Substitutions in a nanobody against a sigma-70 region 4 protein

The target was an RNA polymerase sigma-70 region 4 domain-containing protein.

Target sequence: MSKEILKINSFFKSALKHEVEQVKEKIVLSERQEKIFDMFYIKKVDIGFIADSLYVSVSVINEELKSIRKKVLKVI

Starting nanobody, numbered sequentially along the chain: QVQLQESGGGLVQAGGSLRLSCAASGSISGIKFLGWYRQAPGKQRELVAVIYGDQIGYADSVKGRFTISRDNAKNTVYLQMDSLRPEDTAVYYCNADDSGSLLDDYWGQGTQVTVSS

The predicted pose of the binder on its target:
Amino acid sequence: MSKEILKINSFFKSALKHEVEQVKEKIVLSERQEKIFDMFYIKKVDIGFIADSLYVSVSVINEELKSIRKKVLKVI
Amino acid sequence: QVQLQESGGGLVQAGGSLRLSCAASGSISGIKFLGWYRQAPGKQRELVAVIYGDQIGYADSVKGRFTISRDNAKNTVYLQMDSLRPEDTAVYYCNADDSGSLLDDYWGQGTQVTVSS
Repeated sequence: MSKEILKINSFFKSALKHEVEQVKEKIVLSERQEKIFDMFYIKKVDIGFIADSLYVSVSVINEELKSIRKKVLKVI
Repeated sequence: QVQLQESGGGLVQAGGSLRLSCAASGSISGIKFLGWYRQAPGKQRELVAVIYGDQIGYADSVKGRFTISRDNAKNTVYLQMDSLRPEDTAVYYCNADDSGSLLDDYWGQGTQVTVSS
């Protein structure tokens, strides 16, 4: 597992809800990325549920999460 | 202080229907995440249905049988449960969470749903 993935996982494992919200305020997310961020990182909803809710494949959700992680790494 | 109160649970035969209500003591119109969770004996609490903004999602186990809805004028969230099965037996919890302020995470005390075979 890369150092970058370990840093993101450690941050979200221990972060308080307001700390996660502060990260969200510092990054620019598309409308779909914001929904994915809220569901995945804030509400801890599993990826399958998110994909179903947004009418996209799990592969699409994973691609969006990659983009979101790059943005998050710049501010944590 | 905003409080959530679930009602509408009870004992029902398999194949039957129930409608759960979650009344809020304050406005829910600005709340971005509204959800129903359930917890069966000896199991972890699981998300069953959600309204997130204009999106609605369901767990695979209830899809096609359960319908979540909201009435902002009444500050109430509903869960219509049809074609109930014994495995739907659980305490059902209402959750409201404002994504703009994560400190406004609210939970009800729960309502028991028991589905007999």

All structures here were modeled, so every effect on binding is a prediction rather than a measurement.

Y52L, in CDR2, was predicted to make the binder less potent than the starting design. Tyr52 had rested against the target's Lys35, Asp38 and Met39 and hydrogen-bonded to Asp38. Leucine cannot form that side-chain bond, and the variant could not be placed reliably on the target.

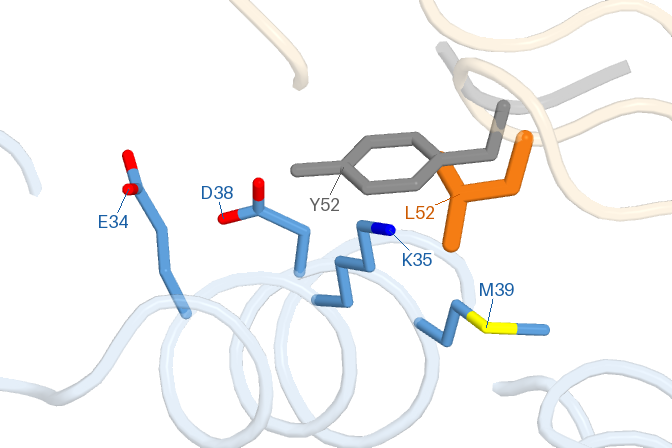
Y52L beside target Glu34, Lys35, Asp38 and Met39, with the old side chain gray, the new one orange and target residues blue. Here and below, any dashes link polar atoms that lie close in one sampled model; the discussion ignores those that don't recur across predictions.

With F33L in CDR1, the binder appeared to underperform the starting design. Phe33 had lain against the target's Lys43, and the variant's binding position was uncertain. A flat aromatic face may suit lysine's long side chain better than leucine does.

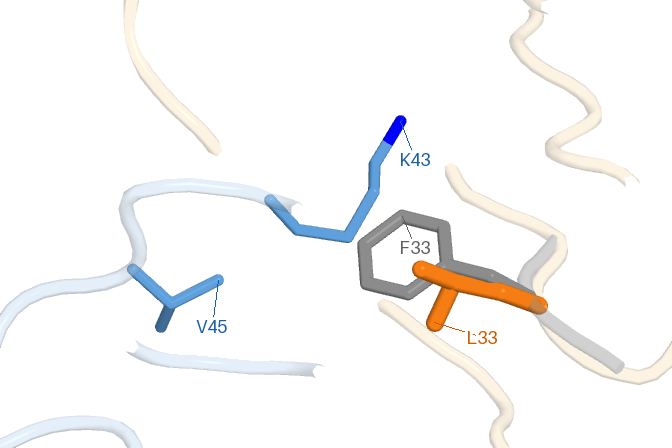
F33L overlaid on the earlier pose, near target Lys43 and Val45.

For D105W, in CDR3, the predicted comparison was roughly a tie. Asp105 had formed a salt bridge with the target's Lys17, while tryptophan found no lasting contact, suggesting that this bridge was dispensable.

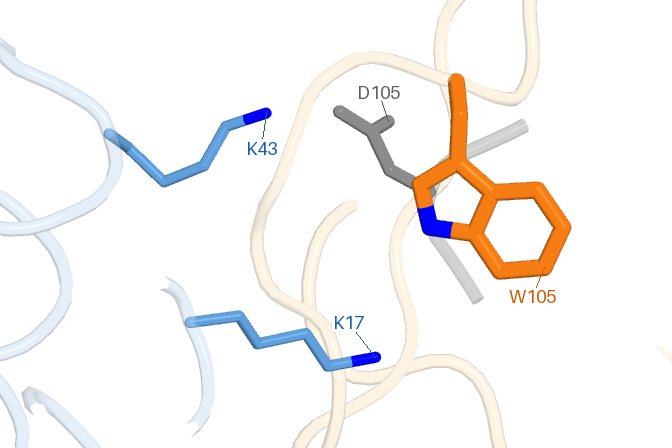
D105W near target Lys17 and Lys43.

D54T, in CDR2, seemed not to matter for predicted binding. Neutral threonine gave up the salt bridge from Asp54 to the target's Lys35 and made no persistent contact instead. Exposed charge pairs often contribute little because water competes for both partners.

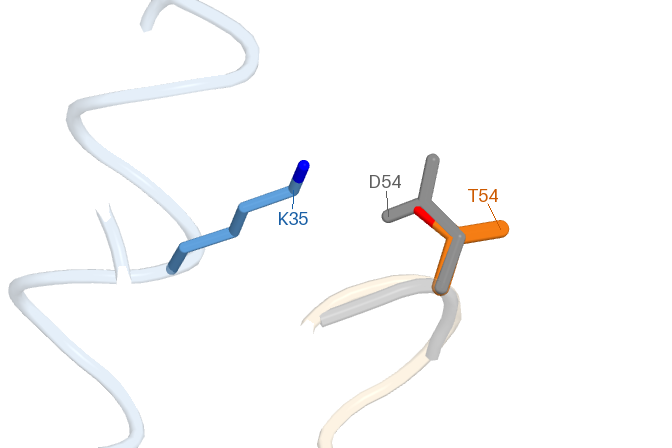
D54T near target Lys35.

Y52R was expected to make the binder less potent. Arginine could in principle pair with the target's Asp38, but no dependable binding arrangement emerged. Its charge may have been unwelcome beside Lys35 and the nonpolar Met39, both of which tyrosine had contacted.

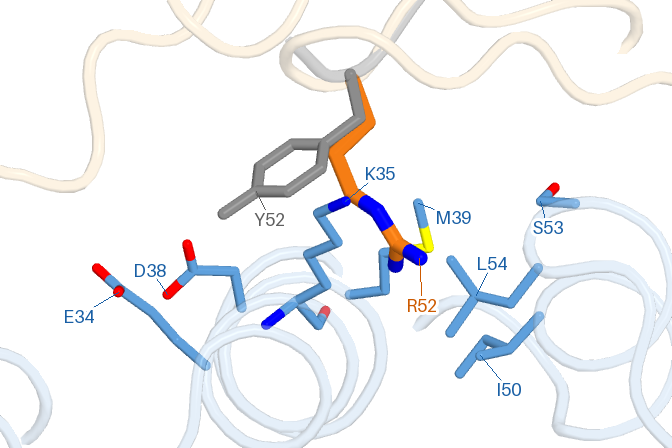
R52 of the Y52R variant overlaid on the earlier pose, near target Lys35, Asp38 and Met39.

With D97Q in CDR3, the modeled binder fell behind the starting design. Glutamine removed the charge behind Asp97's salt bridge to the target's Lys43, and the complex became uncertain. This charge pair apparently mattered more than those at binder positions 54 and 105.

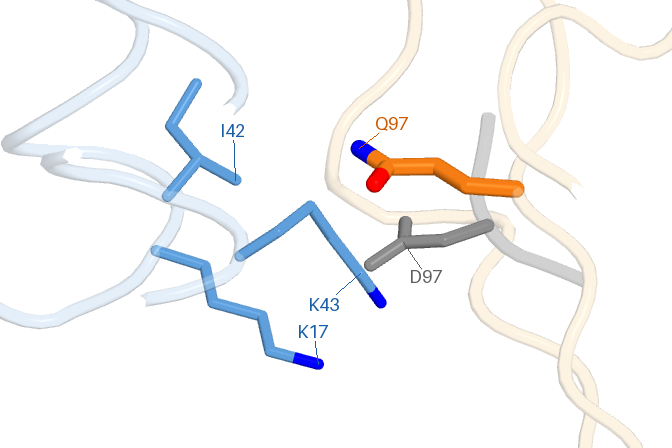
D97Q near target Lys17, Ile42 and Lys43.

For L102V, also in CDR3, the predicted advantage went to the starting design. Leu102 had made a hydrophobic contact with the target's Ile42. The shorter valine may have fitted that spot poorly, although the variant's placement was too doubtful to tell.

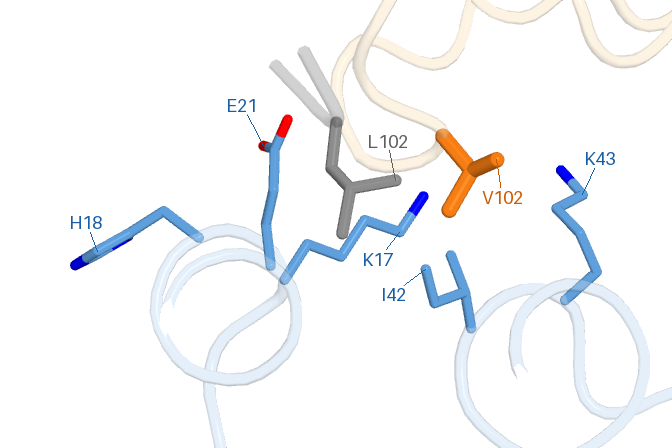
L102V overlaid on the earlier pose, near target Lys17, Ile42 and Lys43.

G100R seemed to help predicted binding, and the variant became the working design. Gly100 in CDR3 had only grazed the target's Glu21, whereas Arg100 made a backbone hydrogen bond to Lys24. The bond from binder Asn95 to target Lys43 was lost. No arginine salt bridge appeared, so the gain may have come from a change in loop shape.

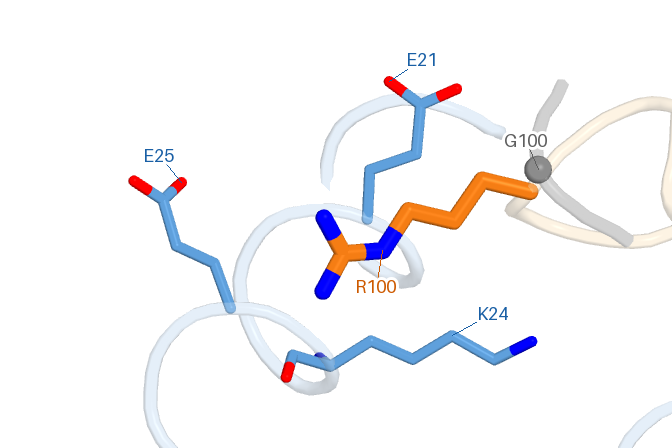
G100R near target Glu21, Lys24 and Glu25.

L102F was predicted to render the binder less potent than the working design. Leu102 now lay against the target's Asp38, with a backbone hydrogen bond to Lys43, while phenylalanine met Ile42 instead. The binder regained Asn95's bond but lost the contacts of Arg100 with Lys24, Leu103 with Ile42 and Asp104 with Lys17. The ring probably rearranged the loop unfavorably.

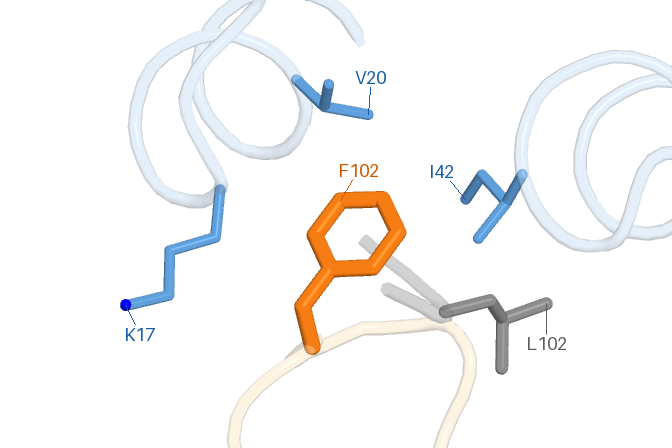
L102F near target Lys17, Val20 and Ile42, with the old binder overlaid on the new pose.

With S99L in CDR3, the binder was predicted to outbind the working design, which it replaced. Ser99 had made no lasting contact, but leucine nestled against the target's Asp38, Ile42 and Lys43, plausibly burying nonpolar surface. In the binder, Asn95 recovered its bond to Lys43 and Asp97 gained a salt bridge to Lys17. Meanwhile Arg100 lost its bond to Lys24, and Leu102 and Leu103 left Asp38 and Ile42, respectively.

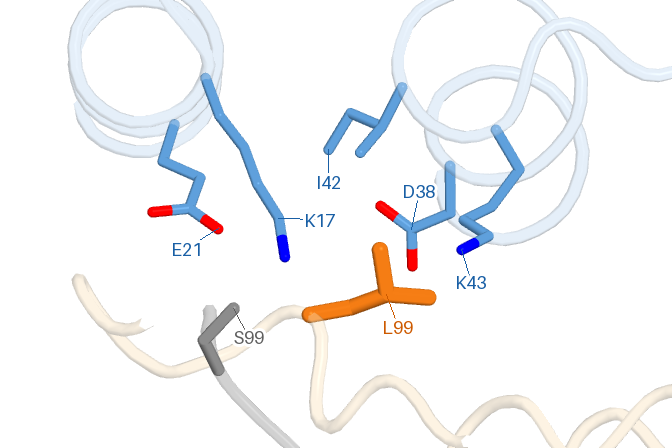
S99L near target Asp38, Ile42 and Lys43.

For Y52L, now on the G100R/S99L background, a large predicted advantage went to the working design. Leucine still touched the target's Lys35 and Met39 but gave up Asp38. Binder Tyr58 also lost a backbone hydrogen bond to target Asp52, and binder Asp60 came close to that same negative charge. These changes apparently outweighed closer contact between binder Gln55 and Lys35.

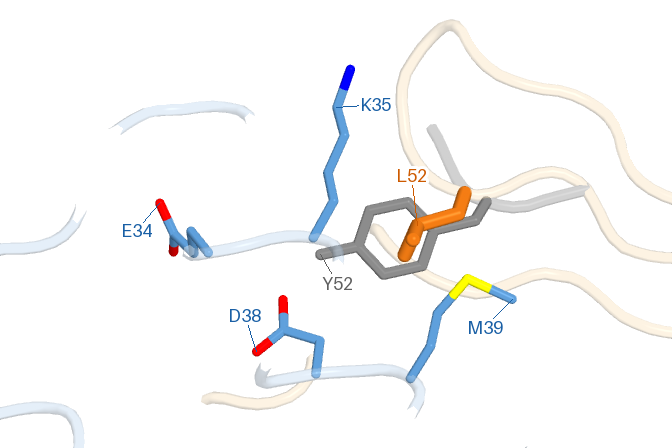
Y52L near target Glu34, Lys35, Asp38 and Met39.

D104Y, in CDR3, seemed to make little difference to computed binding. Aspartate and tyrosine both merely brushed the target's Lys17, so there was little to lose and nothing evident was gained.

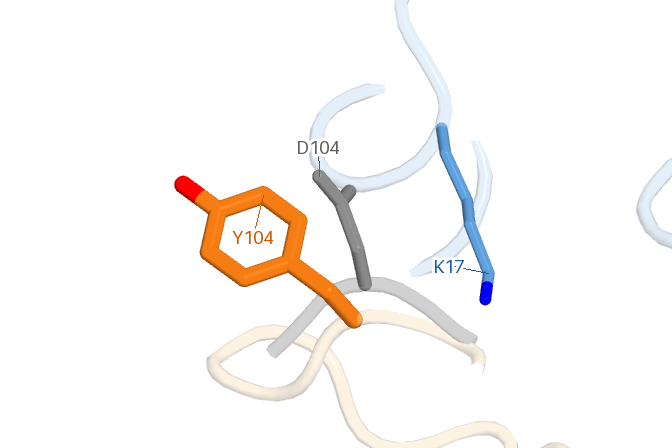
D104Y near target Lys17.

D97G was expected to leave the binder less potent. Asp97 had bridged the target's Lys17 and Lys43, whereas glycine hardly reached Lys43. Binder Leu99 also lost Ile42, and new contacts from Gln55, Ser101 and Leu102 did not compensate. Together with D97Q, this pointed to a need for negative charge here.

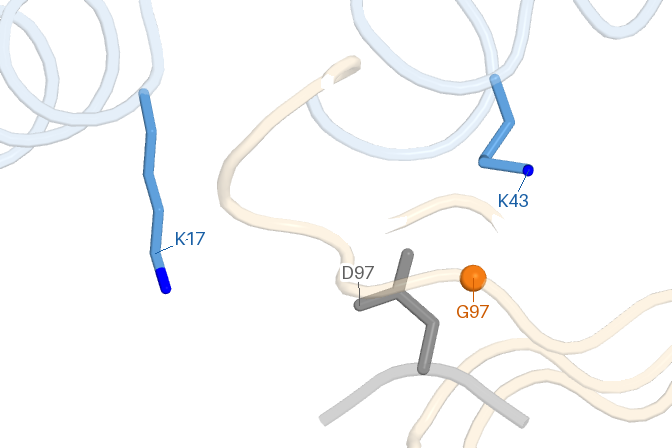
D97G near target Lys17 and Lys43.

With F33W/Y52L/Q55N/L103G in place, the binder was predicted to outbind the working design by a wide margin, and all four substitutions were carried forward. Trp33 kept an aromatic ring against the target's Lys43. Leu52 again touched Lys35 and Met39 without bonding to Asp38. In CDR2, Gln55 had only skimmed the target, but the shorter Asn55 hydrogen-bonded to Lys35 and the Ser53 backbone and rested against Leu54. Gly103 dropped a faint contact with Lys17.

Elsewhere, binder Leu99 gained a backbone hydrogen bond to target Lys24. The gain came despite the binder losing the contacts of Tyr58 with Asp52 and Ala59 with Phe49, and its Asp54 and Asp60 approaching the target's acidic Glu31 and Asp52. No single substitution could be credited, but Y52L, unfavorable alone, was evidently tolerated in this company.

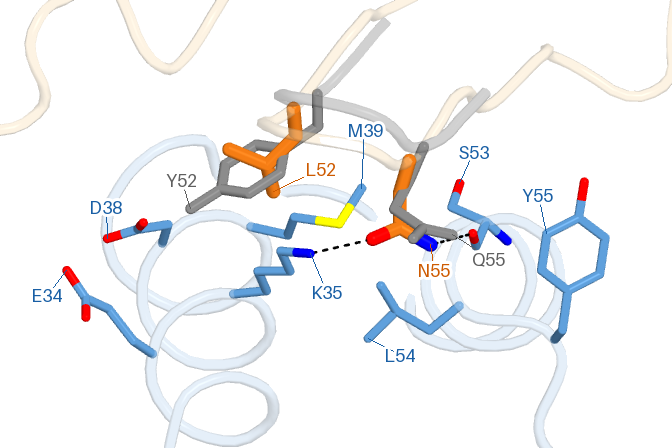
Y52L/Q55N near target Lys35, Asp38, Met39, Ser53 and Leu54.

For Y58T/N95Q/L99M/R100G, the predicted advantage lay with the working design. Gln95 and Met99 preserved their predecessors' contacts, while binder position 58 stayed marginal to the target's Phe49, and position 100 to Glu21 and Glu25. Binder Ser101 lost contact with target His18, but such small differences did not clearly explain the decline.

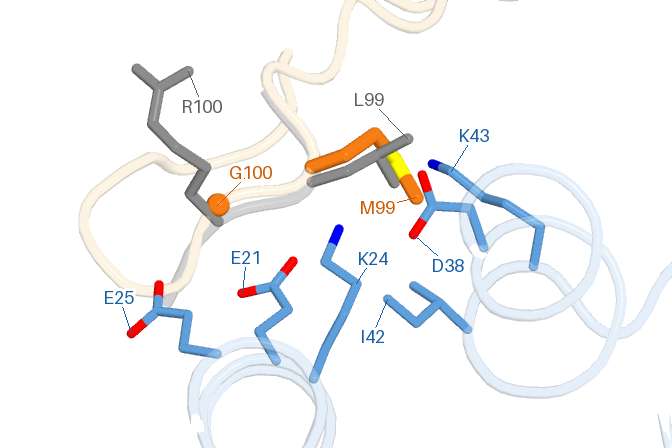
L99M/R100G near target Glu21, Lys24, Glu25, Asp38, Ile42 and Lys43.

S101K, in CDR3, seemed to hurt predicted binding severely. Ser101 had fitted against the target's His18, Glu21 and Gln22, hydrogen-bonding to Glu25 through both backbone and side chain. Lysine kept only a glancing contact with Glu21, and binder Leu99 lost its bond to Lys24. Although the nearby glutamates might seem to invite a positive charge, the site probably had room only for a small residue.

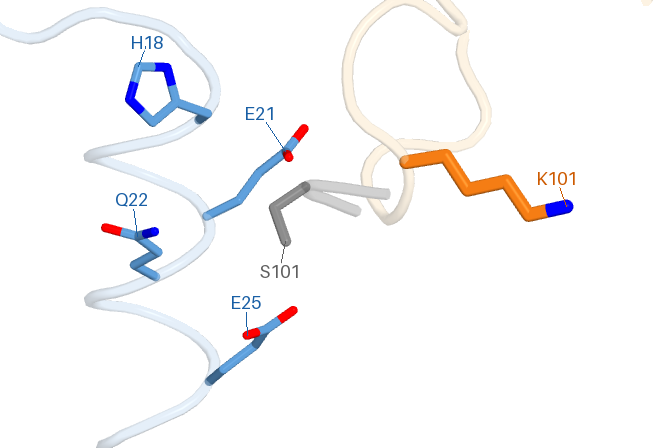
S101K near target His18, Glu21, Gln22 and Glu25.

I56L, in CDR2, was predicted to leave the binder about equally potent. Both isomers scarcely reached the target's Ser53, consistent with a position at the fringe of the interface.

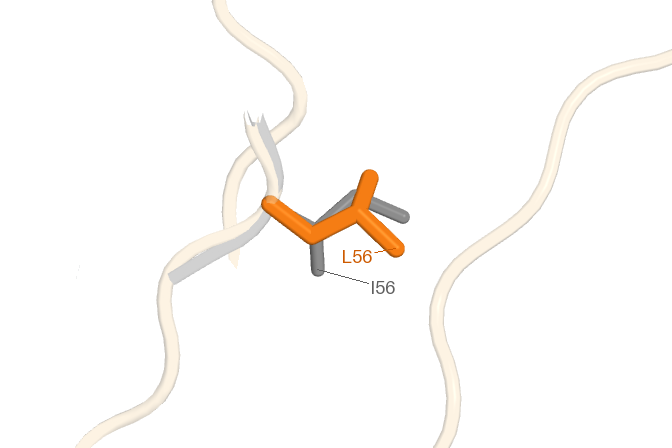
I56L, with no target residue close enough to be drawn.

With L99I in place, the modeled binder fell far short of the working design. Isoleucine still met the target's Asp38, Ile42 and Lys43, but the backbone hydrogen bond to Lys24 disappeared. Branching next to the backbone may have distorted the loop. Added contacts, including a salt bridge from binder Asp105 to Lys43, and relief of like-charge approaches did not make up the difference.

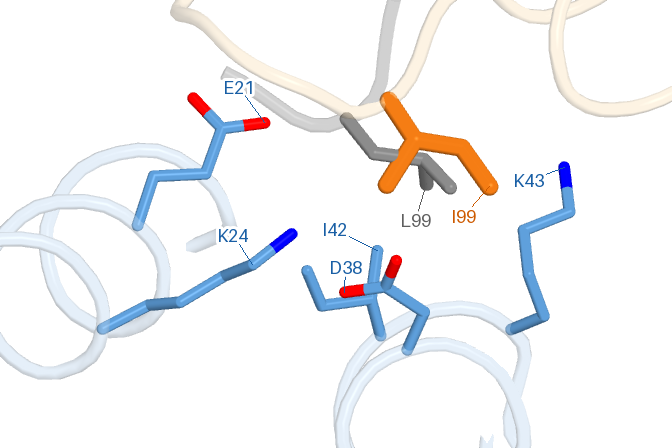
L99I near target Lys24, Asp38, Ile42 and Lys43.

For V50F/G57A/L99V/S101R, the computed comparison strongly favored the working design. In CDR2, Phe50 added the target's Met39 and Ser53 to valine's contact with Phe49, and Ala57 settled against Phe49 and Ser53, though binder Asn55 lost Leu54. In CDR3, Val99 kept its side-chain contacts but lacked the bond to Lys24, and Arg101 retained only a light touch on Glu21. These losses echoed L99I and S101K, although the individual effects could not be separated.

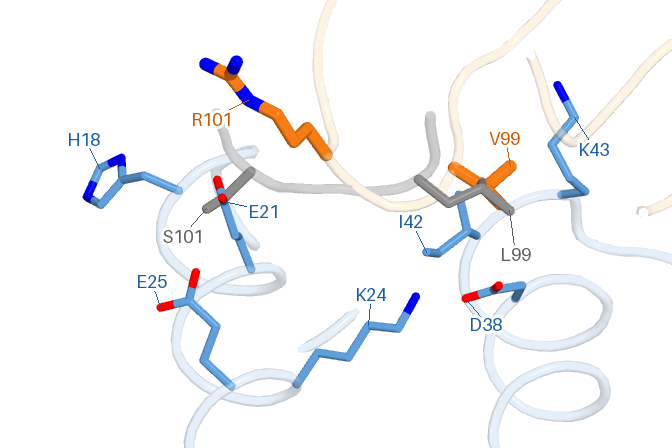
L99V/S101R near target His18, Glu21, Lys24, Glu25, Asp38, Ile42 and Lys43.

The best design overall carried F33W/Y52L/Q55N/S99L/G100R/L103G. It was predicted to bind far better than the starting nanobody, with a confidently modeled interface.

Final sequence: QVQLQESGGGLVQAGGSLRLSCAASGSISGIKWLGWYRQAPGKQRELVAVILGDNIGYADSVKGRFTISRDNAKNTVYLQMDSLRPEDTAVYYCNADDLRSLGDDYWGQGTQVTVSS

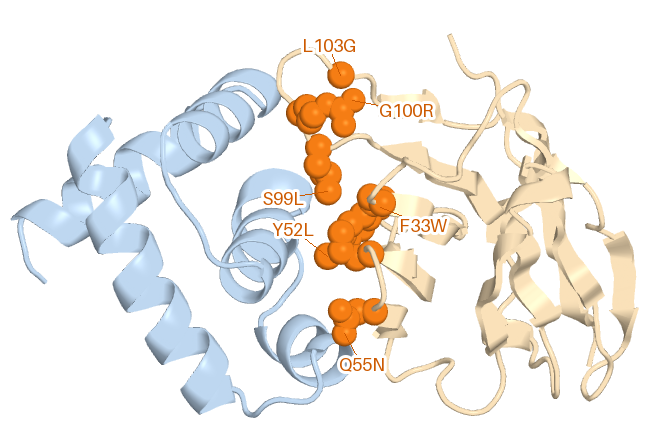
The whole final complex, with the target pale blue, the binder pale orange and side chains that differ from the start shown as orange spheres.

The predictions favored a binder anchored through CDR3. That meant an acidic residue at position 97 for the target's Lys17 and Lys43, leucine at 99 against Asp38, Ile42 and Lys43 with its backbone bonded to Lys24, and a small hydrogen-bonding residue at 101 facing Glu25. Arg100 was also favored, and leucine at 102 fared better than valine or phenylalanine in earlier backgrounds.

Outside CDR3, the models favored an aromatic ring at binder position 33 against the target's Lys43. Position 52 preferred tyrosine in single substitutions, with leucine succeeding only alongside Trp33, Asn55 and Gly103. The binder's Leu47 and Val50 covered the target's Phe49, while Lys32 paired with Glu34 and Asp38, and Lys63 with Asp52, though none of these was tested alone. Binder positions 54, 56, 104 and 105 tolerated the changes tried. The predictions argued against removing the charge at 97, placing isoleucine or valine at 99, or putting a long basic side chain at 52 or 101.